Binder substitutions against a halobacterial output domain

A tyrosine in a loop marks one end of the binding site on the target, a halobacterial output domain-containing protein from Natrialbaceae. The site also takes in a short helix and the edge of a β-sheet.

Target sequence: MDDCSTYSESVHHHYDWATTEPSMAIIGAIASLEEVTPADLSTTLDNTLYDYVDPEALDALVTADSRLVISFSIADYGVRITEDGLTIRYD

Starting 88-residue minibinder: SSEMGPLKLRRLGDDIVLAIQRFIYYPKNREELKLLGDVILENVKEFLKLTSEEGYEAIGPTEVNIKPDKEKGLIAIFFKVVARRLKN

Predicted starting complex, target first:
């Protein structure tokens, strides 16, 4: 499922947005990078998302038009969502 | 409450430009923040329409960069697309 072959400080995760919510995928990917459970991260990350991007709005946007590439920052992470997955960079 | 900035076209090569447009959204509360997705989709359509009216056809995905500014109480959204001049 995951593809981690890269030379950069970023990791690309493949997802099917018809079956996975982008907001949940982001929590999972960042939790993996932080080496914590998604439950431990989700409360803090949900608050950060609410300050910048509502999770339901993000999920709707990504699934509405697959030709979009959506990017934003969460804490020290850059997030980039494409039609086939997401990329997380630590900055 | 929102504003669309001017369309900018930056030359990348022969007949190739990067089309860029800034859109500013001012959500007053959480309910308006939940509308961000619909607002973005509506304005992506306008961005692409304006780019086409300038004589350019999008040749790649449309990038939507979302940058909240808590100090100013706004969300800046940048639309970008690589486009090619229509010939003839």
């Amino acid at each position: 499922m995951d593809d981690c072959s890269t030379y950069s400080e970023s990791v690309h995760h493949h997802y099917d947005w018809a079956t996975t919510e982008p907001s949940m995928a982001i929590i999972g990917a960042i939790a993996s990078l932080e080496e914590v459970t998604p439950a431990d991260l989700s409360t803090t990350l949900d608050n950060t998302l609410y300050d910048y991007v509502d999770p339901e709005a993000l999920d709707a946007l990504v699934t509405a038009d697959s030709r979009l590439v959506i990017s934003f920052s969460i804490a020290d992470y850059g997030v980039r969502i494409t039609e086939d997955g997401l990329t997380i960079r630590y900055d | 409450s929102s504003e669309m900035g001017p369309l900018k076209l930056r030359r990348l090569g022969d007949d190739i430009v990067l089309a860029i447009q800034r859109f500013i959204y001012y959500p007053k509360n959480r309910e308006e923040l939940k509308l961000l997705g619909d607002v973005i989709l509506e304005n992506v359509k306008e961005f692409l329409k304006l780019t086409s009216e300038e004589g350019y056809e999008a040749i790649g995905p449309t990038e939507v960069n979302i940058k909240p500014d808590k100090e100013k109480g706004l969300i800046a959204i940048f639309f970008k697309v690589v486009a090619r001049r229509l010939k003839n």

All structures and binding effects described here came from prediction, not from laboratory measurement. At the start, the binder's fifth strand paired with target R67 to S71, and its helix lay across target L61 and A64. Each variant was made from the baseline, the best design up to that point, and compared with it. Substituted positions always belong to the binder.

Variant 1. The substitutions were T to S at position 62, N to V at 65 and I to M at 66, all in the pairing strand. T62 had made backbone hydrogen bonds with target R67 and V69 and touched L68, while N65 and I66 had hydrogen-bonded to target S71. This binder was predicted to perform like the baseline and was not kept. M66 reached target V53 and F72, but S62 kept only the V69 bond and V65 merely rested against S71. Gains and losses may have cancelled.

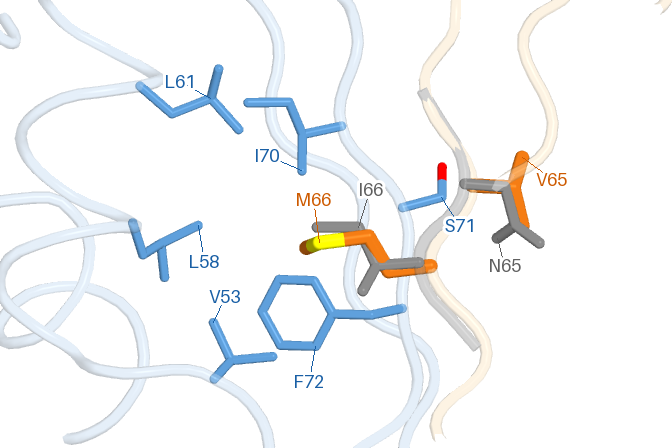
I to M at position 66 and N to V at 65 near target V53, S71 and F72, with old side chains gray, new ones orange and target residues blue. Here and below, any dashes link polar atoms that lie close in one sampled model; some don't hold up in repeat predictions, and the text doesn't count them.

Variant 2. R to M at position 30 came with N to T at 65 and I to F at 66. R30, in the helix, had touched target Y50, and the other two had bonded to target S71. In silico, the set lowered affinity. F66 nestled among target V53, L61, I70 and F72, but M30 lost hold of the target and T65 lacked the S71 hydrogen bonds. Extra hydrophobic contact apparently did not make up for the losses.

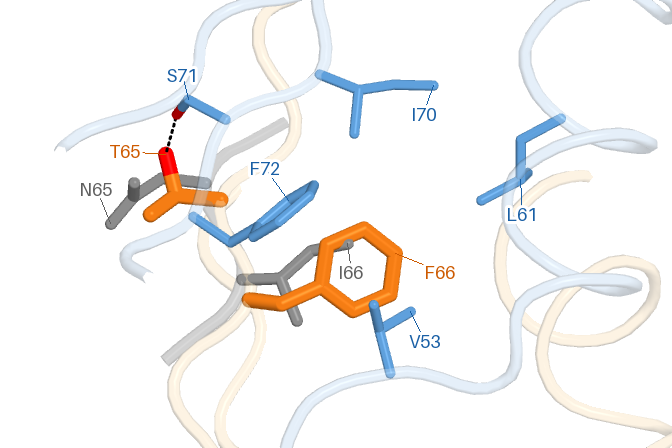
I to F at position 66 and N to T at 65, with target V53, L61, I70, S71 and F72.

Variant 3. I to E at position 66 was tried alone, replacing a residue whose backbone paired with target S71. Checked in silico, it looked like a large downgrade. The binder could no longer be placed reliably on the target. This side chain faced a hydrophobic patch, where burying a carboxylate would probably be costly.

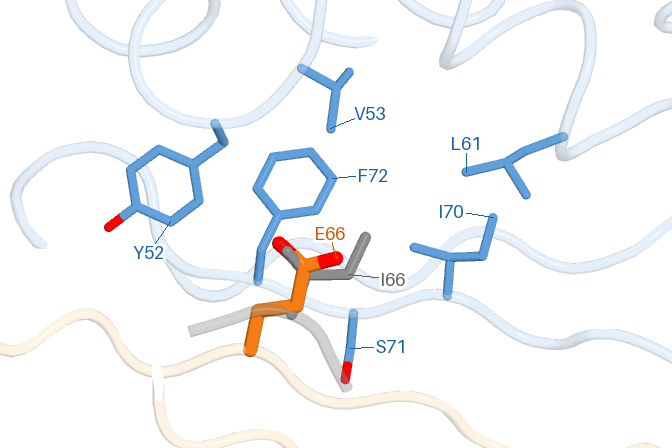
I to E at position 66, with target V53, L61, I70 and F72.

Variant 4. This combined K to Y at position 34, I to V at 40 and E to I at 63. In the helix, K34 had touched target D54 and I40 target L61, while E63 in the strand had grazed target V69 and S71. The variant underperformed the baseline in prediction. Y34 and V40 kept the same partners, and I63 only brushed target V69 and R80. Removing a positive charge beside D54 or shrinking the side chain over L61 may have hurt, but neither was isolated.

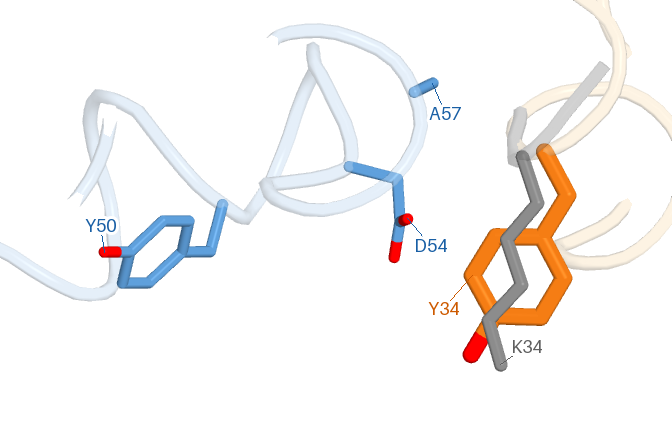
K to Y at position 34, with target Y50, D54 and A57.

Variant 5. L to F at position 33 enlarged a helix residue that had skimmed target Y50, Y52, D54 and A57. Computed affinity was about unchanged, and the baseline stayed. F33 settled against target V53 and D54, while binder V64 lost contact with target L68. The ring seemed to fit without adding much.

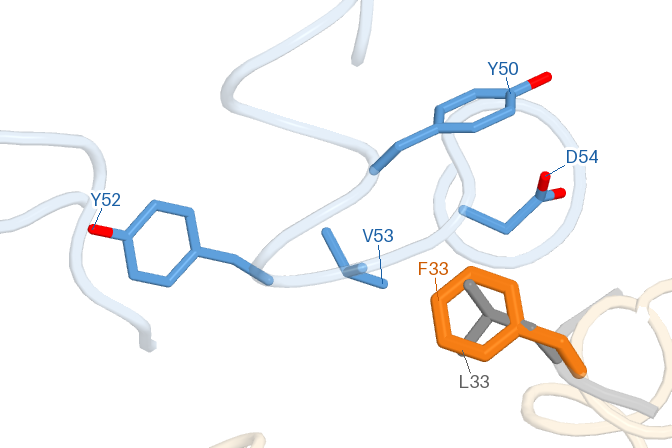
L to F at position 33, with target Y50, Y52, V53 and D54.

Variant 6. Three isoleucines came in: E to I at position 46, T to I at 62 and K to I at 67. Only T62 had engaged the target consistently, through backbone bonds to R67 and V69 and contact with L68. In silico, this looked like an upgrade, and all three were carried into the new baseline. I62 kept the same partners, I46 and I67 stayed off the target, and a few contacts elsewhere disappeared, so contacts did not explain the gain. Isoleucine suits β-strands and might have steadied this one or covered L68 better, but no substitution could be credited individually.

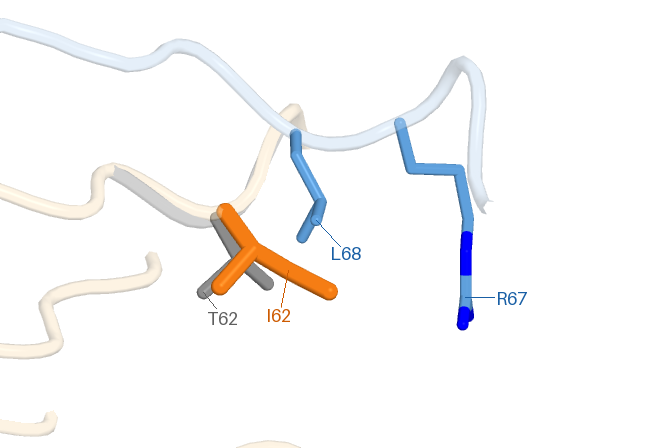
T to I at position 62, with target R67 and L68.

Variant 7. I to R at position 66 put a positive charge on the residue paired with target S71. The resulting binder was predicted to fall far short of the baseline. R66 kept that pairing, touched target V53 and hydrogen-bonded to the backbone of target Y52. As with glutamate, the likely problem was a charge in hydrophobic surroundings, which the new bond did not offset.

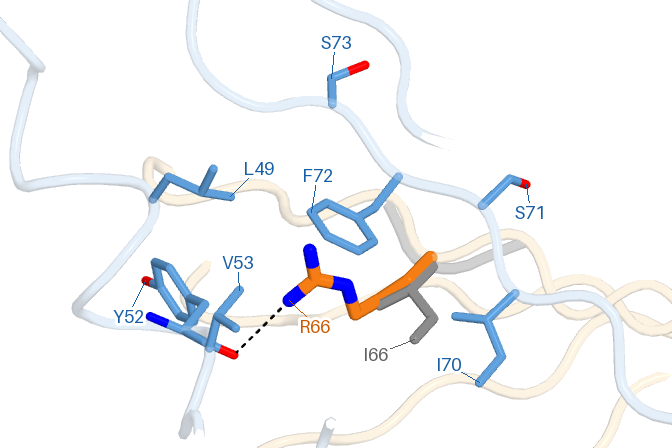
I to R at position 66, with target Y52, V53, S71 and F72.

Variant 8. G to A at position 37 added a methyl group where the binder's helix passed lightly over target A57 and L61. In silico, affinity hardly moved, and the substitution was not kept. A37 made firmer contact with both, while binder I75 parted from target Y52. There seemed to be room for a methyl but little reward.

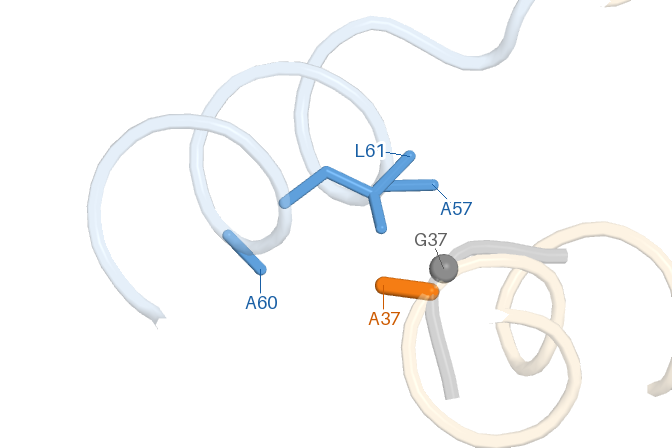
G to A at position 37, with target A57, A60 and L61.

Variant 9. The substitutions were L to F at position 41, V to L at 44 and I to L at 66. L41 had covered target L61 and A64, V44 had met target L68 in the starting design, and I66 had paired with target S71. The modelled result was a large downgrade. F41 extended to L68, L44 scarcely reached it, and L66 touched target V53 and F72. Everything remained hydrophobic, so shape was the likelier problem, perhaps because two larger helix residues crowded the interface.

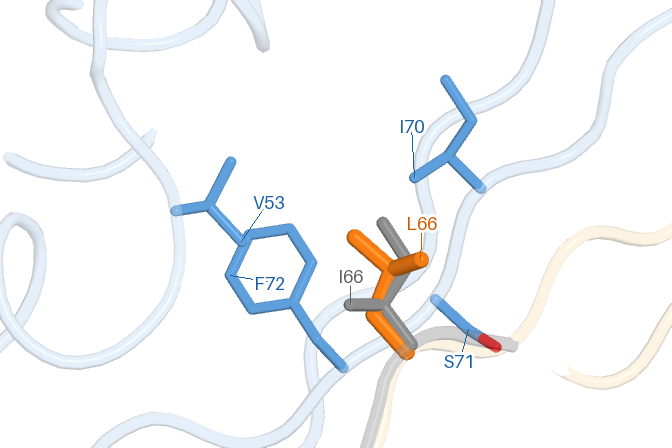
I to L at position 66, with target V53, I70, S71 and F72.

Variant 10. L to M at position 48 altered a helix residue in marginal contact with target R67. This binder was predicted to match the baseline and was set aside. M48 had no lasting partner on the target, although binder Y26 gained a hydrogen bond to target D51. Position 48 appeared to be peripheral.

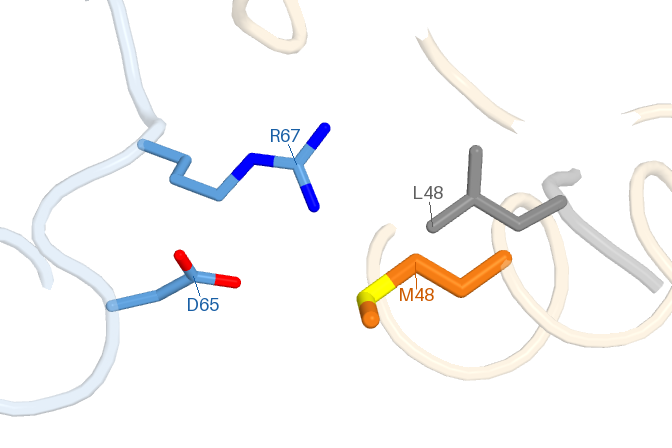
L to M at position 48, with target D65 and R67.

Variant 11. L to F at position 41 was joined by L to D at 48 and I to Q at 66. The old residues had, respectively, covered target L61 and A64, brushed R67 and paired with S71. In silico, affinity dropped sharply. F41 and Q66 kept those contacts and D48 formed a salt bridge with R67, but binder L33 and I75 both left target Y52. Polar glutamine on the hydrophobic patch was a plausible cause, as was F41, shared with variant 9.

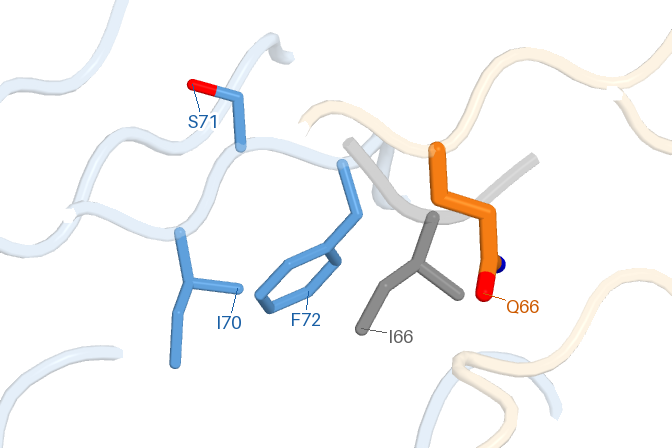
I to Q at position 66, with target I70, S71 and F72.

Variant 12. This combined L to E at position 33, I to A at 66 and I to L at 75. L33 and I75, the latter in the sixth strand, had both leaned on target Y52, and I66 had paired with target S71. Checked in silico, it looked like a steep downgrade. E33 lay loosely beside the like-charged target D51 and D54, L75 only grazed Y52, and A66 kept its backbone pairing. Lost hydrophobic cover probably outweighed a new salt bridge from binder E63 to target R80.

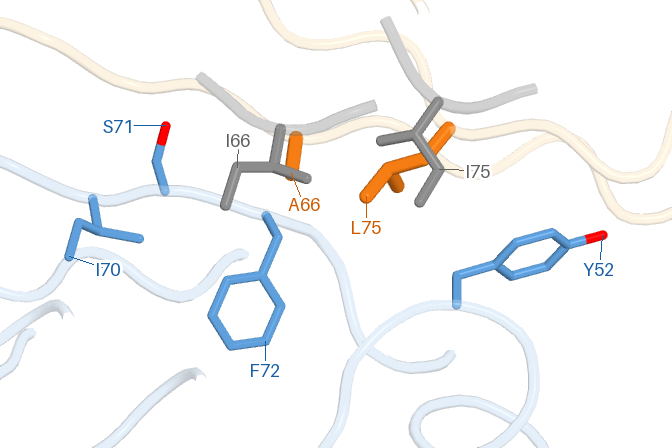
I to A at position 66 and I to L at 75, with target Y52, I70, S71 and F72.

Variant 13. V to Y at position 64 changed the middle of the pairing strand, where the valine backbone bonded to target V69 and S71. The variant was predicted to underperform the baseline badly. No dependable binding arrangement emerged. Tyrosine was probably too bulky for the space by target L68 and I70, preventing the strands from meeting.

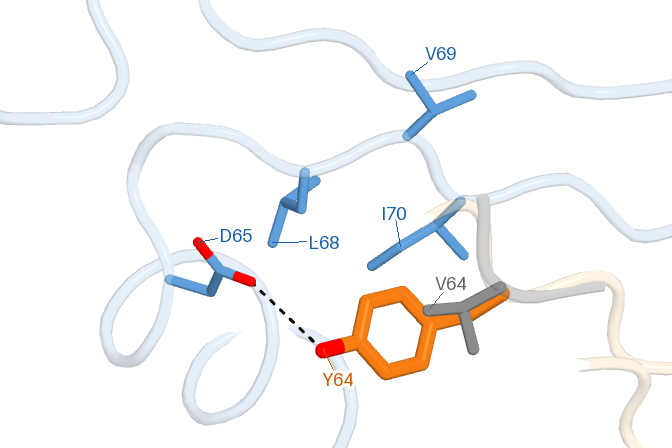
V to Y at position 64, with target D65, L68, V69 and I70.

Variant 14. I to K at position 62 replaced the residue that bonded to target R67 and V69 through its backbone and touched L68. In silico, this lowered affinity. K62 gained a salt bridge with target D65 and still touched L68, but lost the backbone bond to R67, while binder L33 and I75 left target Y52. An exposed charge pair seemed a poor trade for these losses.

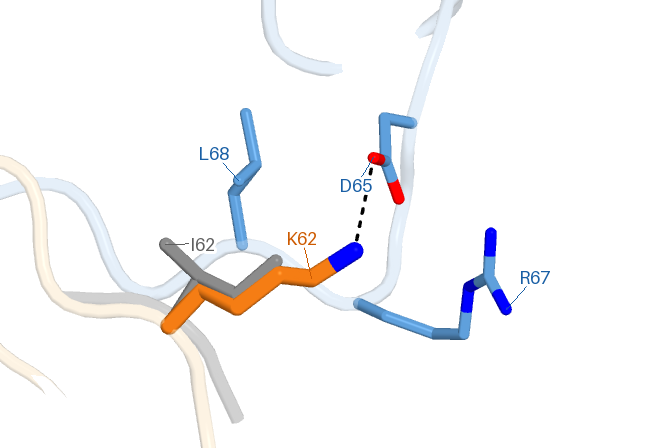
I to K at position 62, with target D65, R67 and L68.

Variant 15. E to R at position 63 reversed the charge of a strand residue lying loosely by target V69 and R80. The prediction was a downgrade. R63 only skimmed V69 and no longer reached R80, and binder I75 lost contact with target Y52. Repulsion between the arginines was a reasonable explanation.

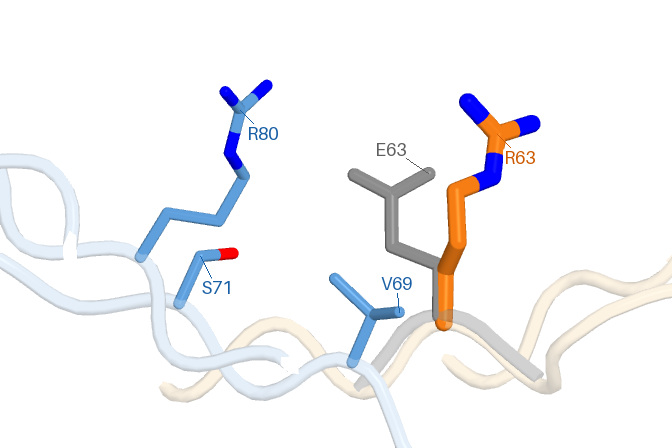
E to R at position 63, with target V69, S71 and R80.

Variant 16. Y to W at position 25 changed a residue in the third strand that had no consistent contact with the target. This binder outperformed the baseline in prediction and replaced it. W25 also stayed off the target, but binder R30 gained a salt bridge and a hydrogen bond with target D51, and binder E63 settled against target V69. The effect was presumably indirect, perhaps through the binder's own packing.

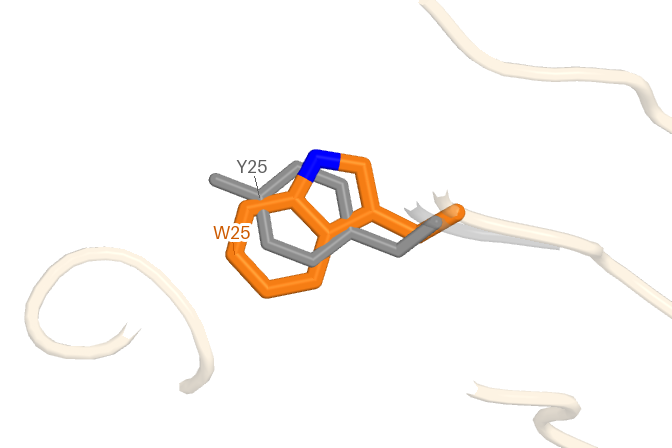
Y to W at position 25, with no target residue near enough to be drawn.

Variant 17. The substitutions were L to F at position 35, G to A at 37 and I to T at 62. L35 had been clear of the target, G37 had grazed target A57 and L61, and I62 had bonded to target R67 and V69 while lying against R67 and L68. In silico, affinity fell, and the baseline stayed. F35 remained clear, A37 met A57 and L61, and T62 kept the backbone bonds but no longer lay against R67. Binder R30 also released target D51. Since A37 alone had been neutral on an earlier baseline, T62 or F35 was the likelier cause.

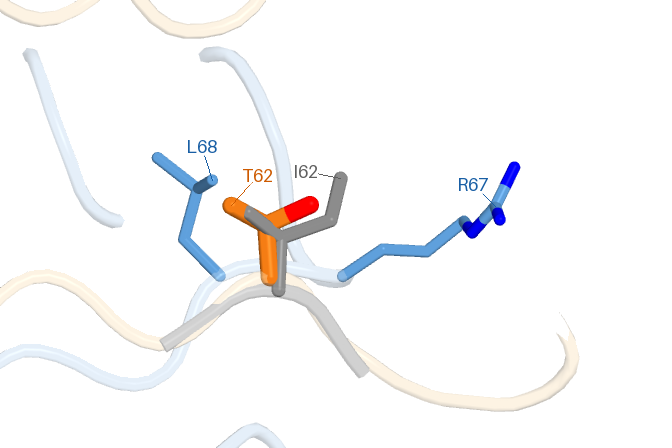
I to T at position 62, with target R67 and L68.

The best design was variant 16, which carried Y to W at position 25, E to I at 46, T to I at 62 and K to I at 67. It was predicted to bind better than the start, with a confidently modelled interface.

Final sequence: SSEMGPLKLRRLGDDIVLAIQRFIWYPKNREELKLLGDVILENVKIFLKLTSEEGYEAIGPIEVNIIPDKEKGLIAIFFKVVARRLKN

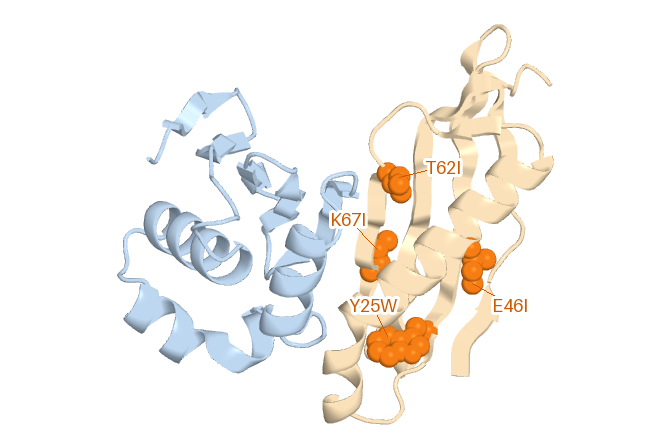
The whole final complex, with the target pale blue, the binder pale orange and side chains that differ from the start as orange spheres.

The predictions favored a binder whose positions 62, 64 and 66 paired with target R67, V69 and S71 and carried β-branched hydrophobic side chains: isoleucine, valine and isoleucine. N65 added a hydrogen bond to S71, and an acid at 63 suited target R80. Binder I40 and L41 covered the target helix around L61 and A64. At the loop, binder L33, P68, K70 and I75 surrounded target Y52, while the positive charges of R30 and K70 met target D51. Tryptophan at 25 was favored despite lying outside the interface.

The clearest things to avoid were either charge at position 66 and a bulky ring at 64, followed by a positive charge at 62 or 63. Phenylalanine at 41 and glutamine, alanine or leucine at 66 were suspect, but were tried only in combinations. New salt bridges did not rescue variants that gave up strand pairing or hydrophobic cover on target Y52.